Editing an antibody against an antibiotic biosynthesis monooxygenase

The target is an antibiotic biosynthesis monooxygenase from Micromonosporaceae (residues without a prefix): MAFIQIIEYQTDQPDAVQALADQMRSESEASGTAPRFTTLVRGKDRDKANSYVTIVEFPTYADAEASNDDPQVQAFAAAMQNLATAPPRFLNLDVIDRYPA

Starting antibody Fv (heavy chain H: and light chain L:, each numbered sequentially): VH: EVQLVESGPALVKPTQTLTLTCSFSGFSLSSGTVGASWIRQPPGKALEWLALIQILPDDDYITYSSSLKTRLTISKDTSKSQVVLTMTNMDPVDTATYYCARTKFRLLNGSYLFDLWGRGTLVTVSS VL: QPVLTQPPSASGTPGQRVTISCSGSSSNIGYYGVSWYQQVPGTAPKLLIYGNDKRLSGVPDRFSGSKSATSASLAISGLQSEDEADYYCAALDDSLGGGIVFGGGTKLTVL

Here is the predicted structure of the unmutated complex.
Amino acid sequence: MAFIQIIEYQTDQPDAVQALADQMRSESEASGTAPRFTTLVRGKDRDKANSYVTIVEFPTYADAEASNDDPQVQAFAAAMQNLATAPPRFLNLDVIDRYPA
Amino acid sequence: EVQLVESGPALVKPTQTLTLTCSFSGFSLSSGTVGASWIRQPPGKALEWLALIQILPDDDYITYSSSLKTRLTISKDTSKSQVVLTMTNMDPVDTATYYCARTKFRLLNGSYLFDLWGRGTLVTVSS
Amino acid sequence: QPVLTQPPSASGTPGQRVTISCSGSSSNIGYYGVSWYQQVPGTAPKLLIYGNDKRLSGVPDRFSGSKSATSASLAISGLQSEDEADYYCAALDDSLGGGIVFGGGTKLTVL
């Protein structure tokens, strides 16, 4: 069963967050390892200043658990704590329907 | 074998500054995914988290208990594999066993976990 | 201040199932994972459960955790005399600048 995590965060340094995300992607590509997630989308909230959302989908919850143990993901999570102005909020979802299939 | 050992004075006078050292062996503080916390426990009372440091390539992430943050400083000495807590203006109510604990952050749940603890060191603040 | 609330005590007889509750709020358990710690008197705490329901390696499967809305629960099935200890929940709290909060602890007595 597919799994989605939604991460709500605030930052006054969105360019630094983008650079951190780009660095993580570059390091993953250099190592030759495919990411465990199937989709990652980052959006800016249209109505709340400095507010952003990351939506990440994994093929299964087990893939999300394994991703949490990856050193690159751990480093990204730690660095994000310095860039967020408050602790991020997390929603963990089992996918019950999707369009297109 | 992975270990954490707390060291510091057993007795402190009111108004003095407490300095506690947590010595690490068997793992690296420079991994960027592992941190340390200080947690205290007054005799017969609940655990209270004090401070956390996560060591990162550029700037470490540090956070403190909001009620105590003006009295606390956490720092590292990676050459000695140590994390140090200072707590200023000690008072008899600060009498407690002080623990250091290895701290990991789980992005999946937005949570910290303390998966390895030292034995603790009792600090008595005498009036 | 946001506080995780646990019953101060719980009891059971060997073989029974007991549960220990941890009541929080949307500032902590509502958005953040819960961990559970066991402290045998005179010793340091040890981690049992993290991420709401994950057992640390080496923890017996008779320990289980769960979360619903802003509350969490630790369940101990097949209660044994060595389970007599203090139990603490903990979670991140995003009020007042962030930090980690512990519950007040529950003293479990095995009768």

All structures and binding effects described here are computed predictions, not measurements.

Problem 1. H:Leu56 packs against the target's Ala78, L:Tyr31 lies against Arg89 and Leu91, and L:Gly98 grazes Pro87. What do H:L56Q, L:Y31R and L:G98D do together?

Solution. They are predicted to destabilize the complex greatly, so the starting design remains the parent sequence. H:Gln56 adds a hydrogen bond to the Ala79 backbone, but L:Arg31 loses Leu91 and sits beside the like-charged Arg89. Repulsion may contribute, though no edit is isolated.

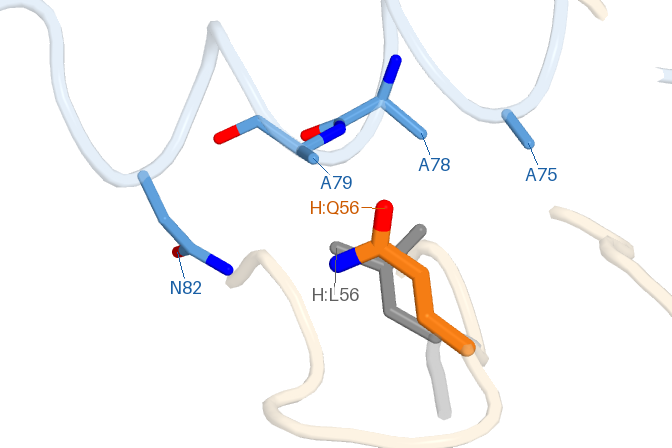
H:L56Q near Ala78, Ala79 and Asn82, with the old side chain gray, the new one orange and target residues blue. Only one of the repeated predictions is pictured each time, with dashes for its possible hydrogen bonds; a bond that most other predictions lack is treated as absent in the text.

Problem 2. H:Leu56, in CDR-H2, rests on Ala78 in a target helix. What follows from H:L56K alone?

Solution. The edit is computed to be unfavorable and is dropped. Lysine keeps the packing and hydrogen-bonds to the Ala78 backbone, but that may not repay the cost of bringing a charge against an uncharged surface.

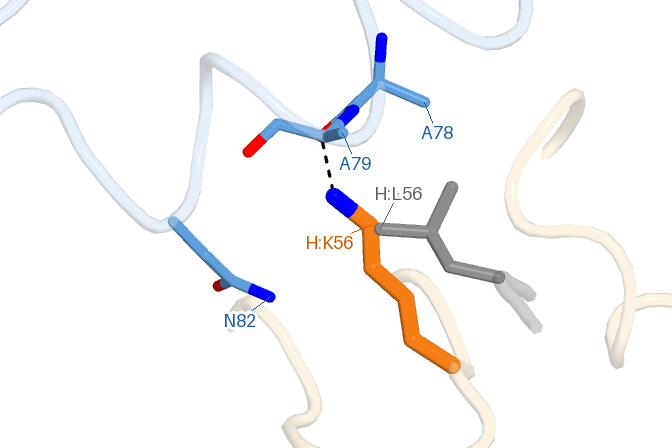
H:L56K beside Ala78, Ala79 and Asn82.

Problem 3. In CDR-H3, H:Phe105 contacts Ala77 and Gln81, while H:Leu107 touches Ala77 and Phe90 and makes backbone hydrogen bonds to Gln5 and Asn68. How do H:F105Y and H:L107V fare?

Solution. The pair is predicted to stabilize the complex, and both edits enter the parent sequence. H:Tyr105 keeps its packing and adds a backbone hydrogen bond to Gln74. H:Val107 gives up Gln5 and Phe90 but reaches Val73. The shorter side chain may seat the loop better, although this step cannot divide the credit.

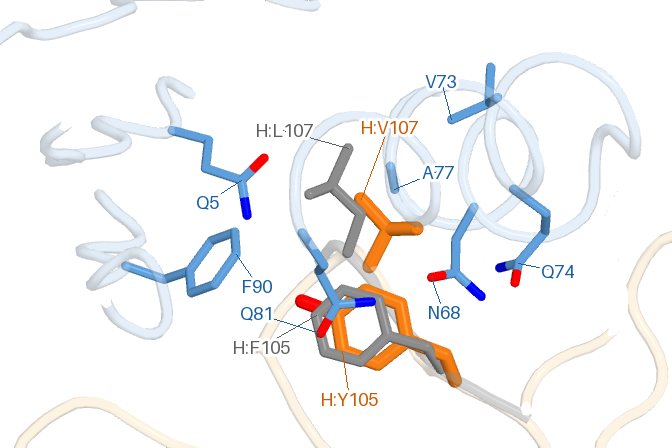
H:L107V and H:F105Y among Asn68, Val73, Gln74, Ala77 and Gln81.

Problem 4. H:Val107 now sits against Val73 and Ala77, and L:Tyr31 against Arg89 and Leu91. What is the effect of H:V107L with L:Y31D?

Solution. The combination is computed to be unfavorable and is discarded. H:Leu107 recovers its earlier contacts but leaves Val73. L:Asp31 forms a salt bridge with Arg89, yet the tyrosine's packing disappears and neighboring L:Tyr32 stops packing on Pro88 and Arg89. The charge pair may be a poor trade for aromatic contact.

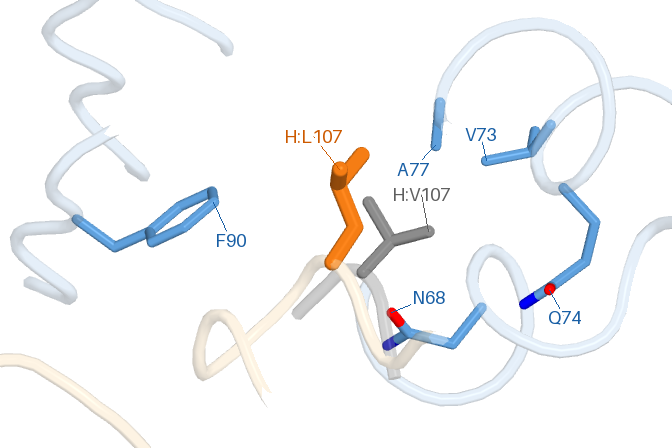
H:V107L near Val73, Ala77 and Phe90.

Problem 5. H:Arg106 forms a salt bridge with Glu65. H:Leu108 contacts Phe3, Tyr61, Ala64 and Glu65, and its backbone bonds to Gln5, Asn68 and Asn92. What happens with H:R106N and H:L108K?

Solution. These edits are predicted to destabilize the complex and are not kept. H:Asn106 only brushes Asn68, while H:Lys108 loses Phe3, Ala64 and the Asn92 bond. A charge may suit this largely nonpolar site poorly, but either edit could be responsible.

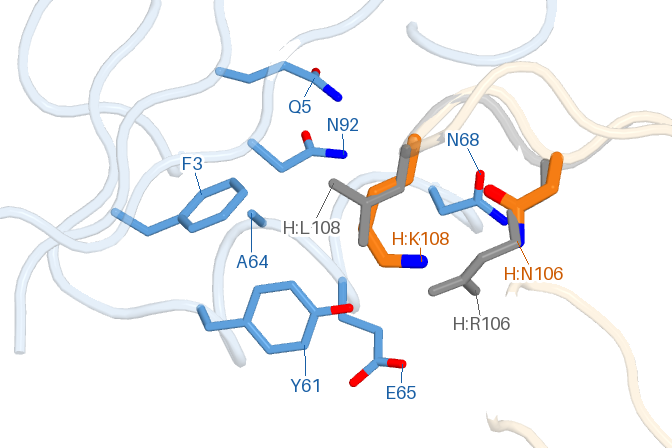
H:L108K and H:R106N near Phe3, Tyr61, Glu65, Asn68 and Asn92.

Problem 6. H:Leu56 leans on Ala78, and H:Tyr112 hydrogen-bonds to Gln81. What comes of H:L56R and H:Y112D?

Solution. The result is computed to be highly unfavorable, and the parent sequence stands. The antibody cannot be placed reliably on the target, leaving no contacts to interpret. Arginine may share lysine's difficulty at H:56, and aspartate may be too short to reach Gln81.

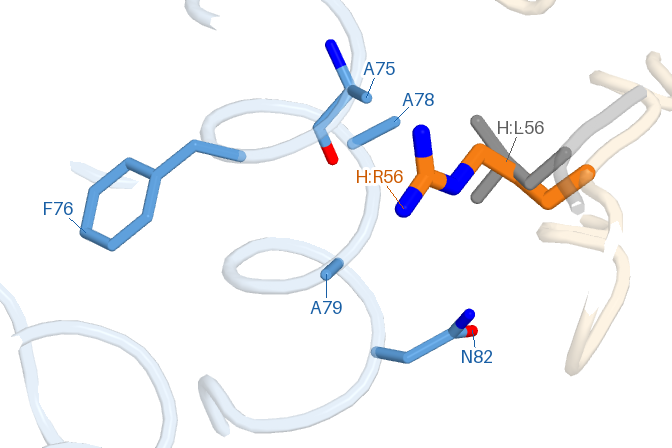
H:L56R overlaid on the parent pose, near Ala78, Ala79 and Asn82.

Problem 7. H:Leu56 still touches Ala78. What does H:L56Q do by itself?

Solution. Predicted stability is essentially unchanged, so leucine stays. Glutamine keeps the packing and bonds to the Ala78 backbone, while the CDR-H3 contacts with Gln74 and Val73 lapse. Lysine made the same local contacts, which suggests that its charge was the liability.

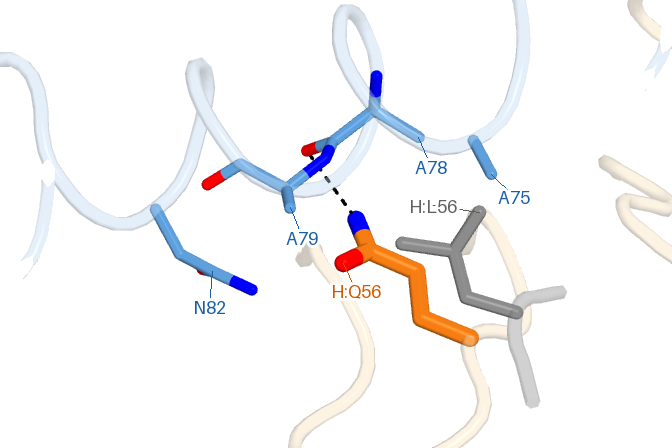
H:L56Q beside Ala75, Ala78, Ala79 and Asn82.

Problem 8. L:Gly98, in CDR-L3, makes only glancing contact with Pro87. How does L:G98I affect the complex?

Solution. It is predicted to destabilize the complex severely and is rejected. Isoleucine packs against Pro87, but L:Tyr31 loses Leu91, and L:Tyr32 loses its Pro88 packing and its bond to the Pro87 backbone. Glycine probably leaves room, or permits a loop shape, that these tyrosines need.

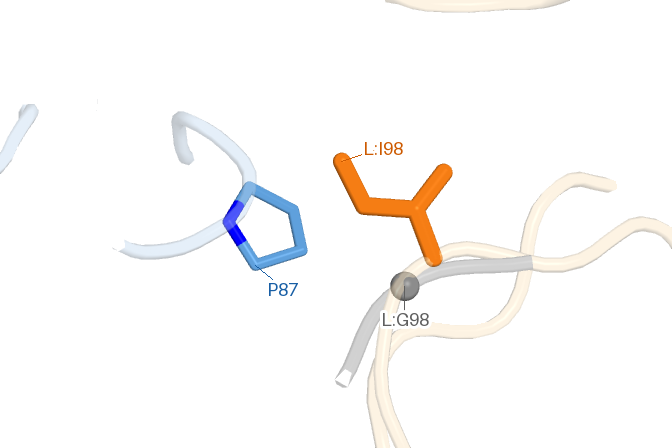
L:G98I next to Pro87.

Problem 9. H:Tyr61 lies against Gln81 and Asn82, H:Tyr105 engages Gln74, Ala77 and Gln81, and L:Tyr31 covers Arg89 and Leu91. What do H:Y61W, H:Y105N and L:Y31V do?

Solution. Together they are computed to be strongly unfavorable, and none is retained. No dependable binding pose emerges. Losing the rings at H:105 and L:31 could remove much packing, but the individual effects are unknown.

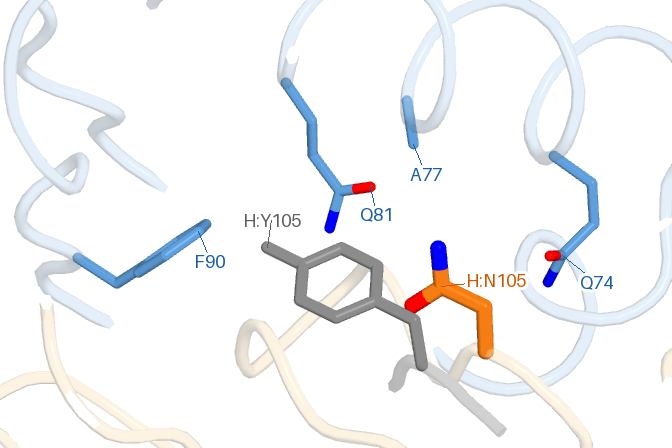
H:Y105N near Gln74, Ala77, Gln81 and Phe90.

Problem 10. H:Arg106 pairs with the oppositely charged Glu65. What is the effect of H:R106Y?

Solution. This edit is predicted to stabilize the complex and joins the parent sequence. H:Tyr106 packs against Asn68, as does H:Val107, and L:Lys54 gains a hydrogen bond to the target's Tyr61. H:Val107 loses Ala77, and H:Leu108 loses Phe3 and its Asn68 bond. A broad ring against the helix appears to be worth more than the salt bridge.

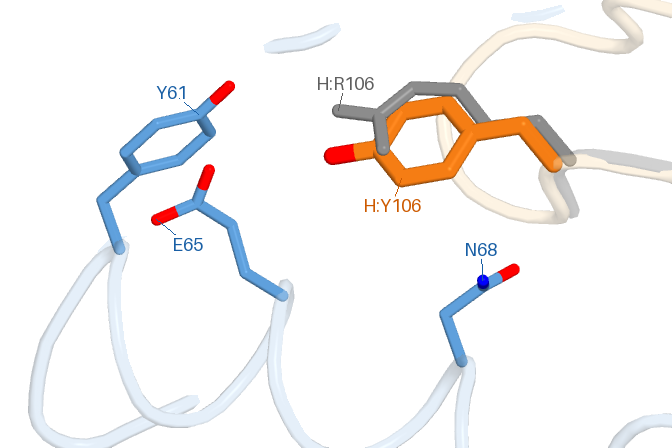
H:R106Y beside Tyr61, Glu65 and Asn68.

Problem 11. H:Thr33 touches Gln74, H:Leu56 touches Ala78, and H:Tyr105 packs on Ala77 with a backbone bond to Gln74. What follows from H:T33V, H:L56Q and H:Y105F?

Solution. The computed effect is about neutral, and the parent sequence is unchanged. H:Val33 shifts to Ala78, H:Gln56 bonds to the Ala78 backbone, and H:Gln54 gains a bond to Gln81. H:Phe105 reproduces the tyrosine's contacts, suggesting that the ring matters more than the hydroxyl.

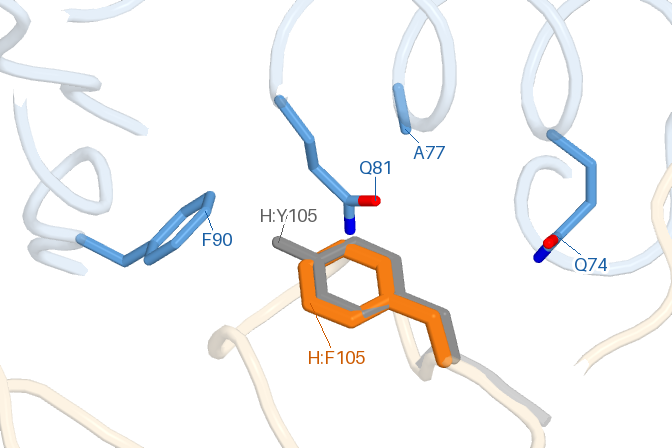
H:Y105F near Gln74, Ala77, Gln81 and Phe90.

Problem 12. H:Val107 contacts Asn68 and Val73, with a backbone bond to Asn68. How does H:V107L fare alone?

Solution. Leucine is computed to be unfavorable, so valine stays. It keeps those contacts and adds Gln74 and Ala77, but H:Thr33 comes off Gln74 and L:Lys54 stops packing on Glu65. The extra bulk may displace neighboring loops, which supports a role for valine in step 3.

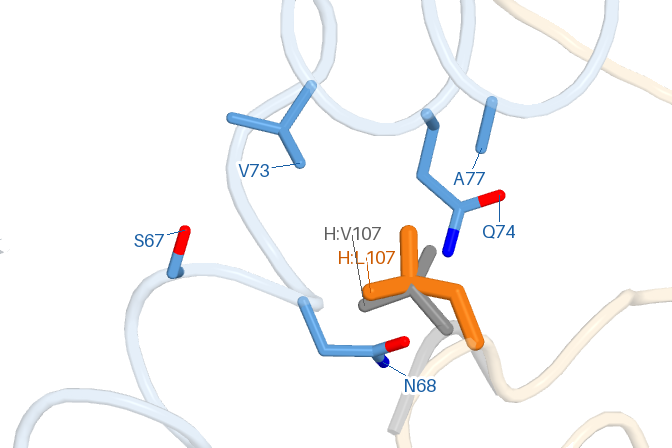
H:V107L among Asn68, Val73, Gln74 and Ala77.

Problem 13. H:Asp60 lightly touches Asn82, and H:Asn109 skims Gln5, Phe90 and Asn92. What happens with H:D60T and H:N109L?

Solution. The pair is predicted to destabilize the complex and is set aside. H:Thr60 gains a backbone bond to Asn82, while H:Leu109 makes only marginal contacts. H:Val107 trades its Asn68 packing for Ala77, and H:Leu108 loses its Asn92 bond, so a disturbed CDR-H3 tip may be the cost.

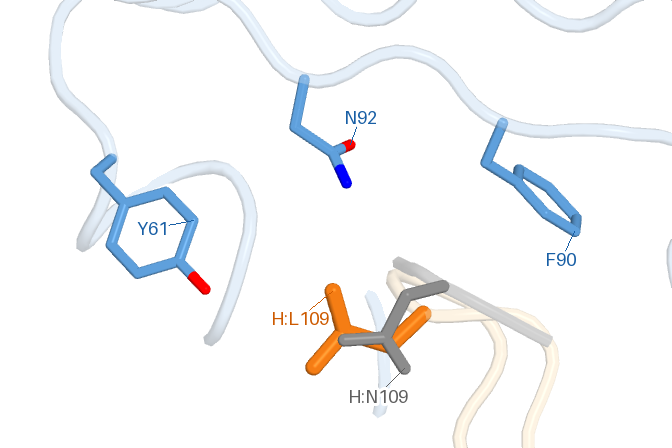
H:N109L near Tyr61, Phe90 and Asn92.

Problem 14. H:Tyr106 rests against Asn68. What does H:Y106K do?

Solution. A large destabilization is predicted, and tyrosine is retained. Lysine still touches Asn68 and forms a salt bridge with Asp69, but contacts shift along the loop: H:Tyr105 loses its Gln74 bond and H:Val107 leaves Val73, despite gains elsewhere. As with arginine, a flexible cation seems to position the loop less well than a ring.

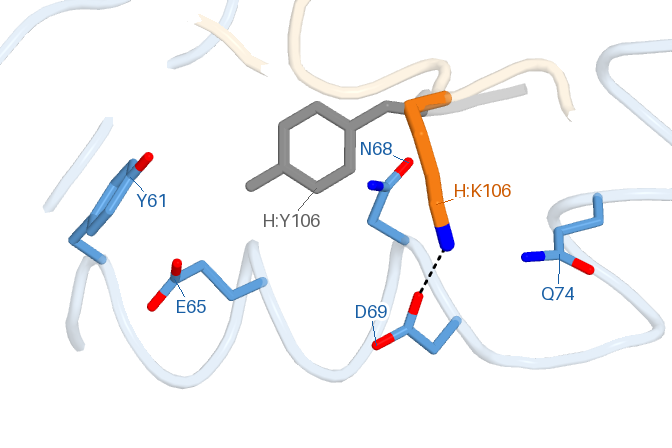
H:Y106K near Glu65, Asn68 and Asp69.

Problem 15. H:Asn109 sits at the fringe of Gln5, Phe90 and Asn92, and L:Gly98 at the fringe of Pro87. What comes of H:N109F with L:G98Y?

Solution. The combination is computed to be very unfavorable and is dropped. H:Phe109 packs against Tyr61 and Asn92, and L:Tyr98 against Pro87, but the bonds from H:Leu108 to Asn92 and from L:Lys54 to Tyr61 disappear. Crowding is plausible at either site, echoing steps 8 and 13.

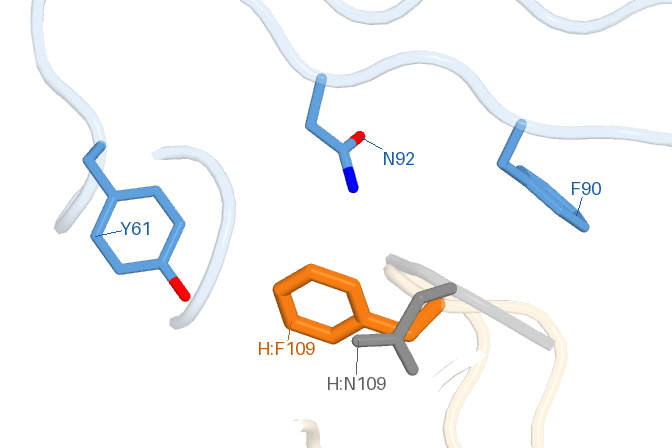
H:N109F beside Tyr61, Phe90 and Asn92.

Problem 16. L:Ser26, in CDR-L1, just brushes Arg89. What is the effect of L:S26K?

Solution. The prediction shows no appreciable change, and serine stays. Lysine makes no lasting contact with the target, so this position probably lies outside the working interface.

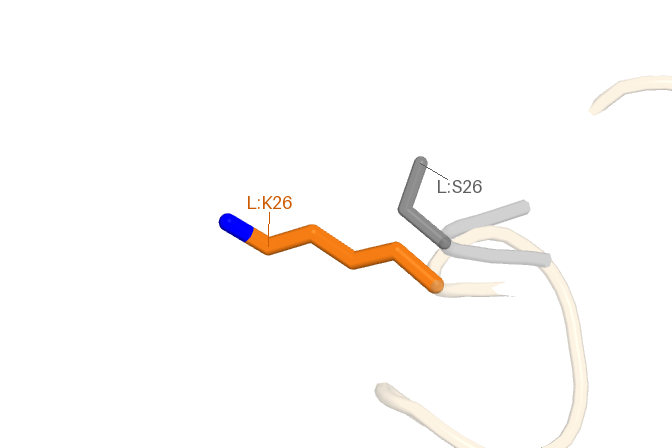
L:S26K, with no target residue close enough to be drawn.

Problem 17. H:Leu56 touches Ala78, and H:Asp59 makes a backbone bond to Asn82. H:Leu108 contacts Tyr61, Ala64 and Glu65, with backbone bonds to Gln5 and Asn92. How do H:L56Q, H:D59N and H:L108V fare?

Solution. They are predicted to stabilize the complex, and all enter the parent sequence. H:Gln56 bonds to Asn82 and the Ala78 backbone, H:Asn59 keeps its Asn82 bond, and H:Gln54 bonds to Gln81. H:Val108 packs only on Tyr61 but keeps its backbone bonds, and H:Val107 regains Gln5, though L:Lys54 loses its Tyr61 bond. A compact tip and a neutral polar network may both help. H:L56Q alone was neutral earlier, and the other edits are not isolated.

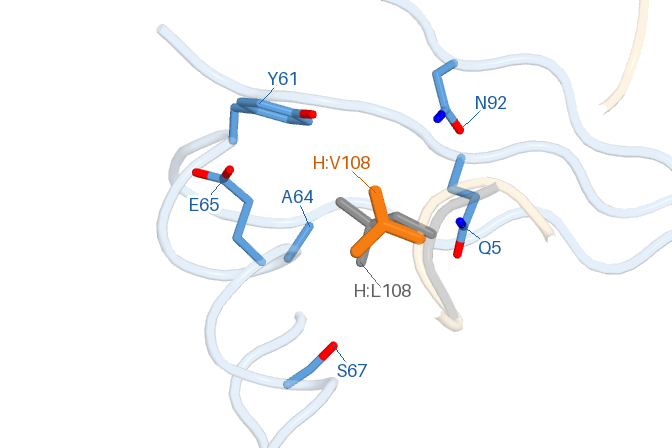
H:L108V near Gln5, Tyr61, Ala64, Glu65 and Asn92.

Problem 18. H:Tyr105 now packs against Phe90, while L:Tyr31 lies on Arg89 and shares a backbone-to-backbone hydrogen bond with Phe90. What do H:Y105K and L:Y31N do?

Solution. They are computed to be sharply unfavorable, and neither is kept. H:Lys105 bonds to Gln74 and Gln81, and L:Asn31 still touches Arg89, but both lose Phe90. The bonds from H:Gln56 to Asn82 and from H:Val107 to Gln5 also go. The new polar contacts apparently cannot replace what the rings provide.

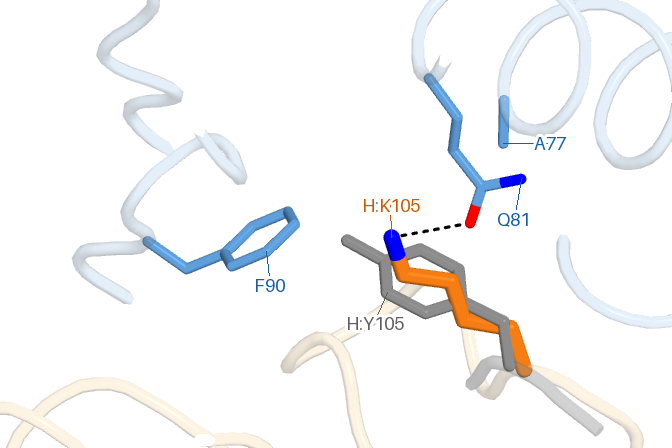
H:Y105K near Ala77, Gln81 and Phe90.

The best design overall comes from step 17 and carries H:L56Q, H:D59N, H:F105Y, H:R106Y, H:L107V and H:L108V. It is predicted to form a far more stable complex than the starting design, with a confidently modelled interface.

Final sequence: VH: EVQLVESGPALVKPTQTLTLTCSFSGFSLSSGTVGASWIRQPPGKALEWLALIQIQPDNDYITYSSSLKTRLTISKDTSKSQVVLTMTNMDPVDTATYYCARTKYYVVNGSYLFDLWGRGTLVTVSS VL: QPVLTQPPSASGTPGQRVTISCSGSSSNIGYYGVSWYQQVPGTAPKLLIYGNDKRLSGVPDRFSGSKSATSASLAISGLQSEDEADYYCAALDDSLGGGIVFGGGTKLTVL

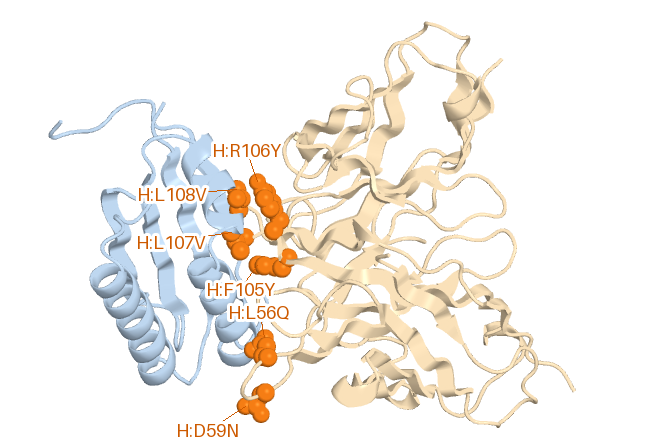
The whole final complex, with the target pale blue, the binder pale orange and side chains that differ from the start as orange spheres.

Against this target, the predictions favor a CDR-H3 with aromatic rings at H:105 and H:106, against Phe90 and Asn68, followed by compact nonpolar residues at H:107 and H:108. These touch Val73 and the target's Tyr61 while their backbones bond to Gln5, Asn68 and Asn92. The evidence is most direct for H:Tyr106 and H:Val107. Along the helix from Gln74 to Asn82, the favored design uses neutral hydrogen-bonding residues (H:Thr33, H:Gln54, H:Gln56 and H:Asn59), supported by H:Tyr61 and H:Tyr112. On the light chain, it keeps L:Tyr31 and L:Tyr32 against the stretch from Pro87 to Phe90, with salt bridges from L:Asp94 to Arg89 and from L:Lys54 to Glu65.

The predictions disfavor positive charge at H:56 and H:106, leucine at H:107, and replacing L:Gly98 with a bulky residue. Replacing L:Tyr31, removing the ring at H:105 and enlarging H:Asn109 also fare poorly, though only as parts of combined edits. A new contact or salt bridge is often a poor bargain in these models when it costs neighboring residues their hold on the target.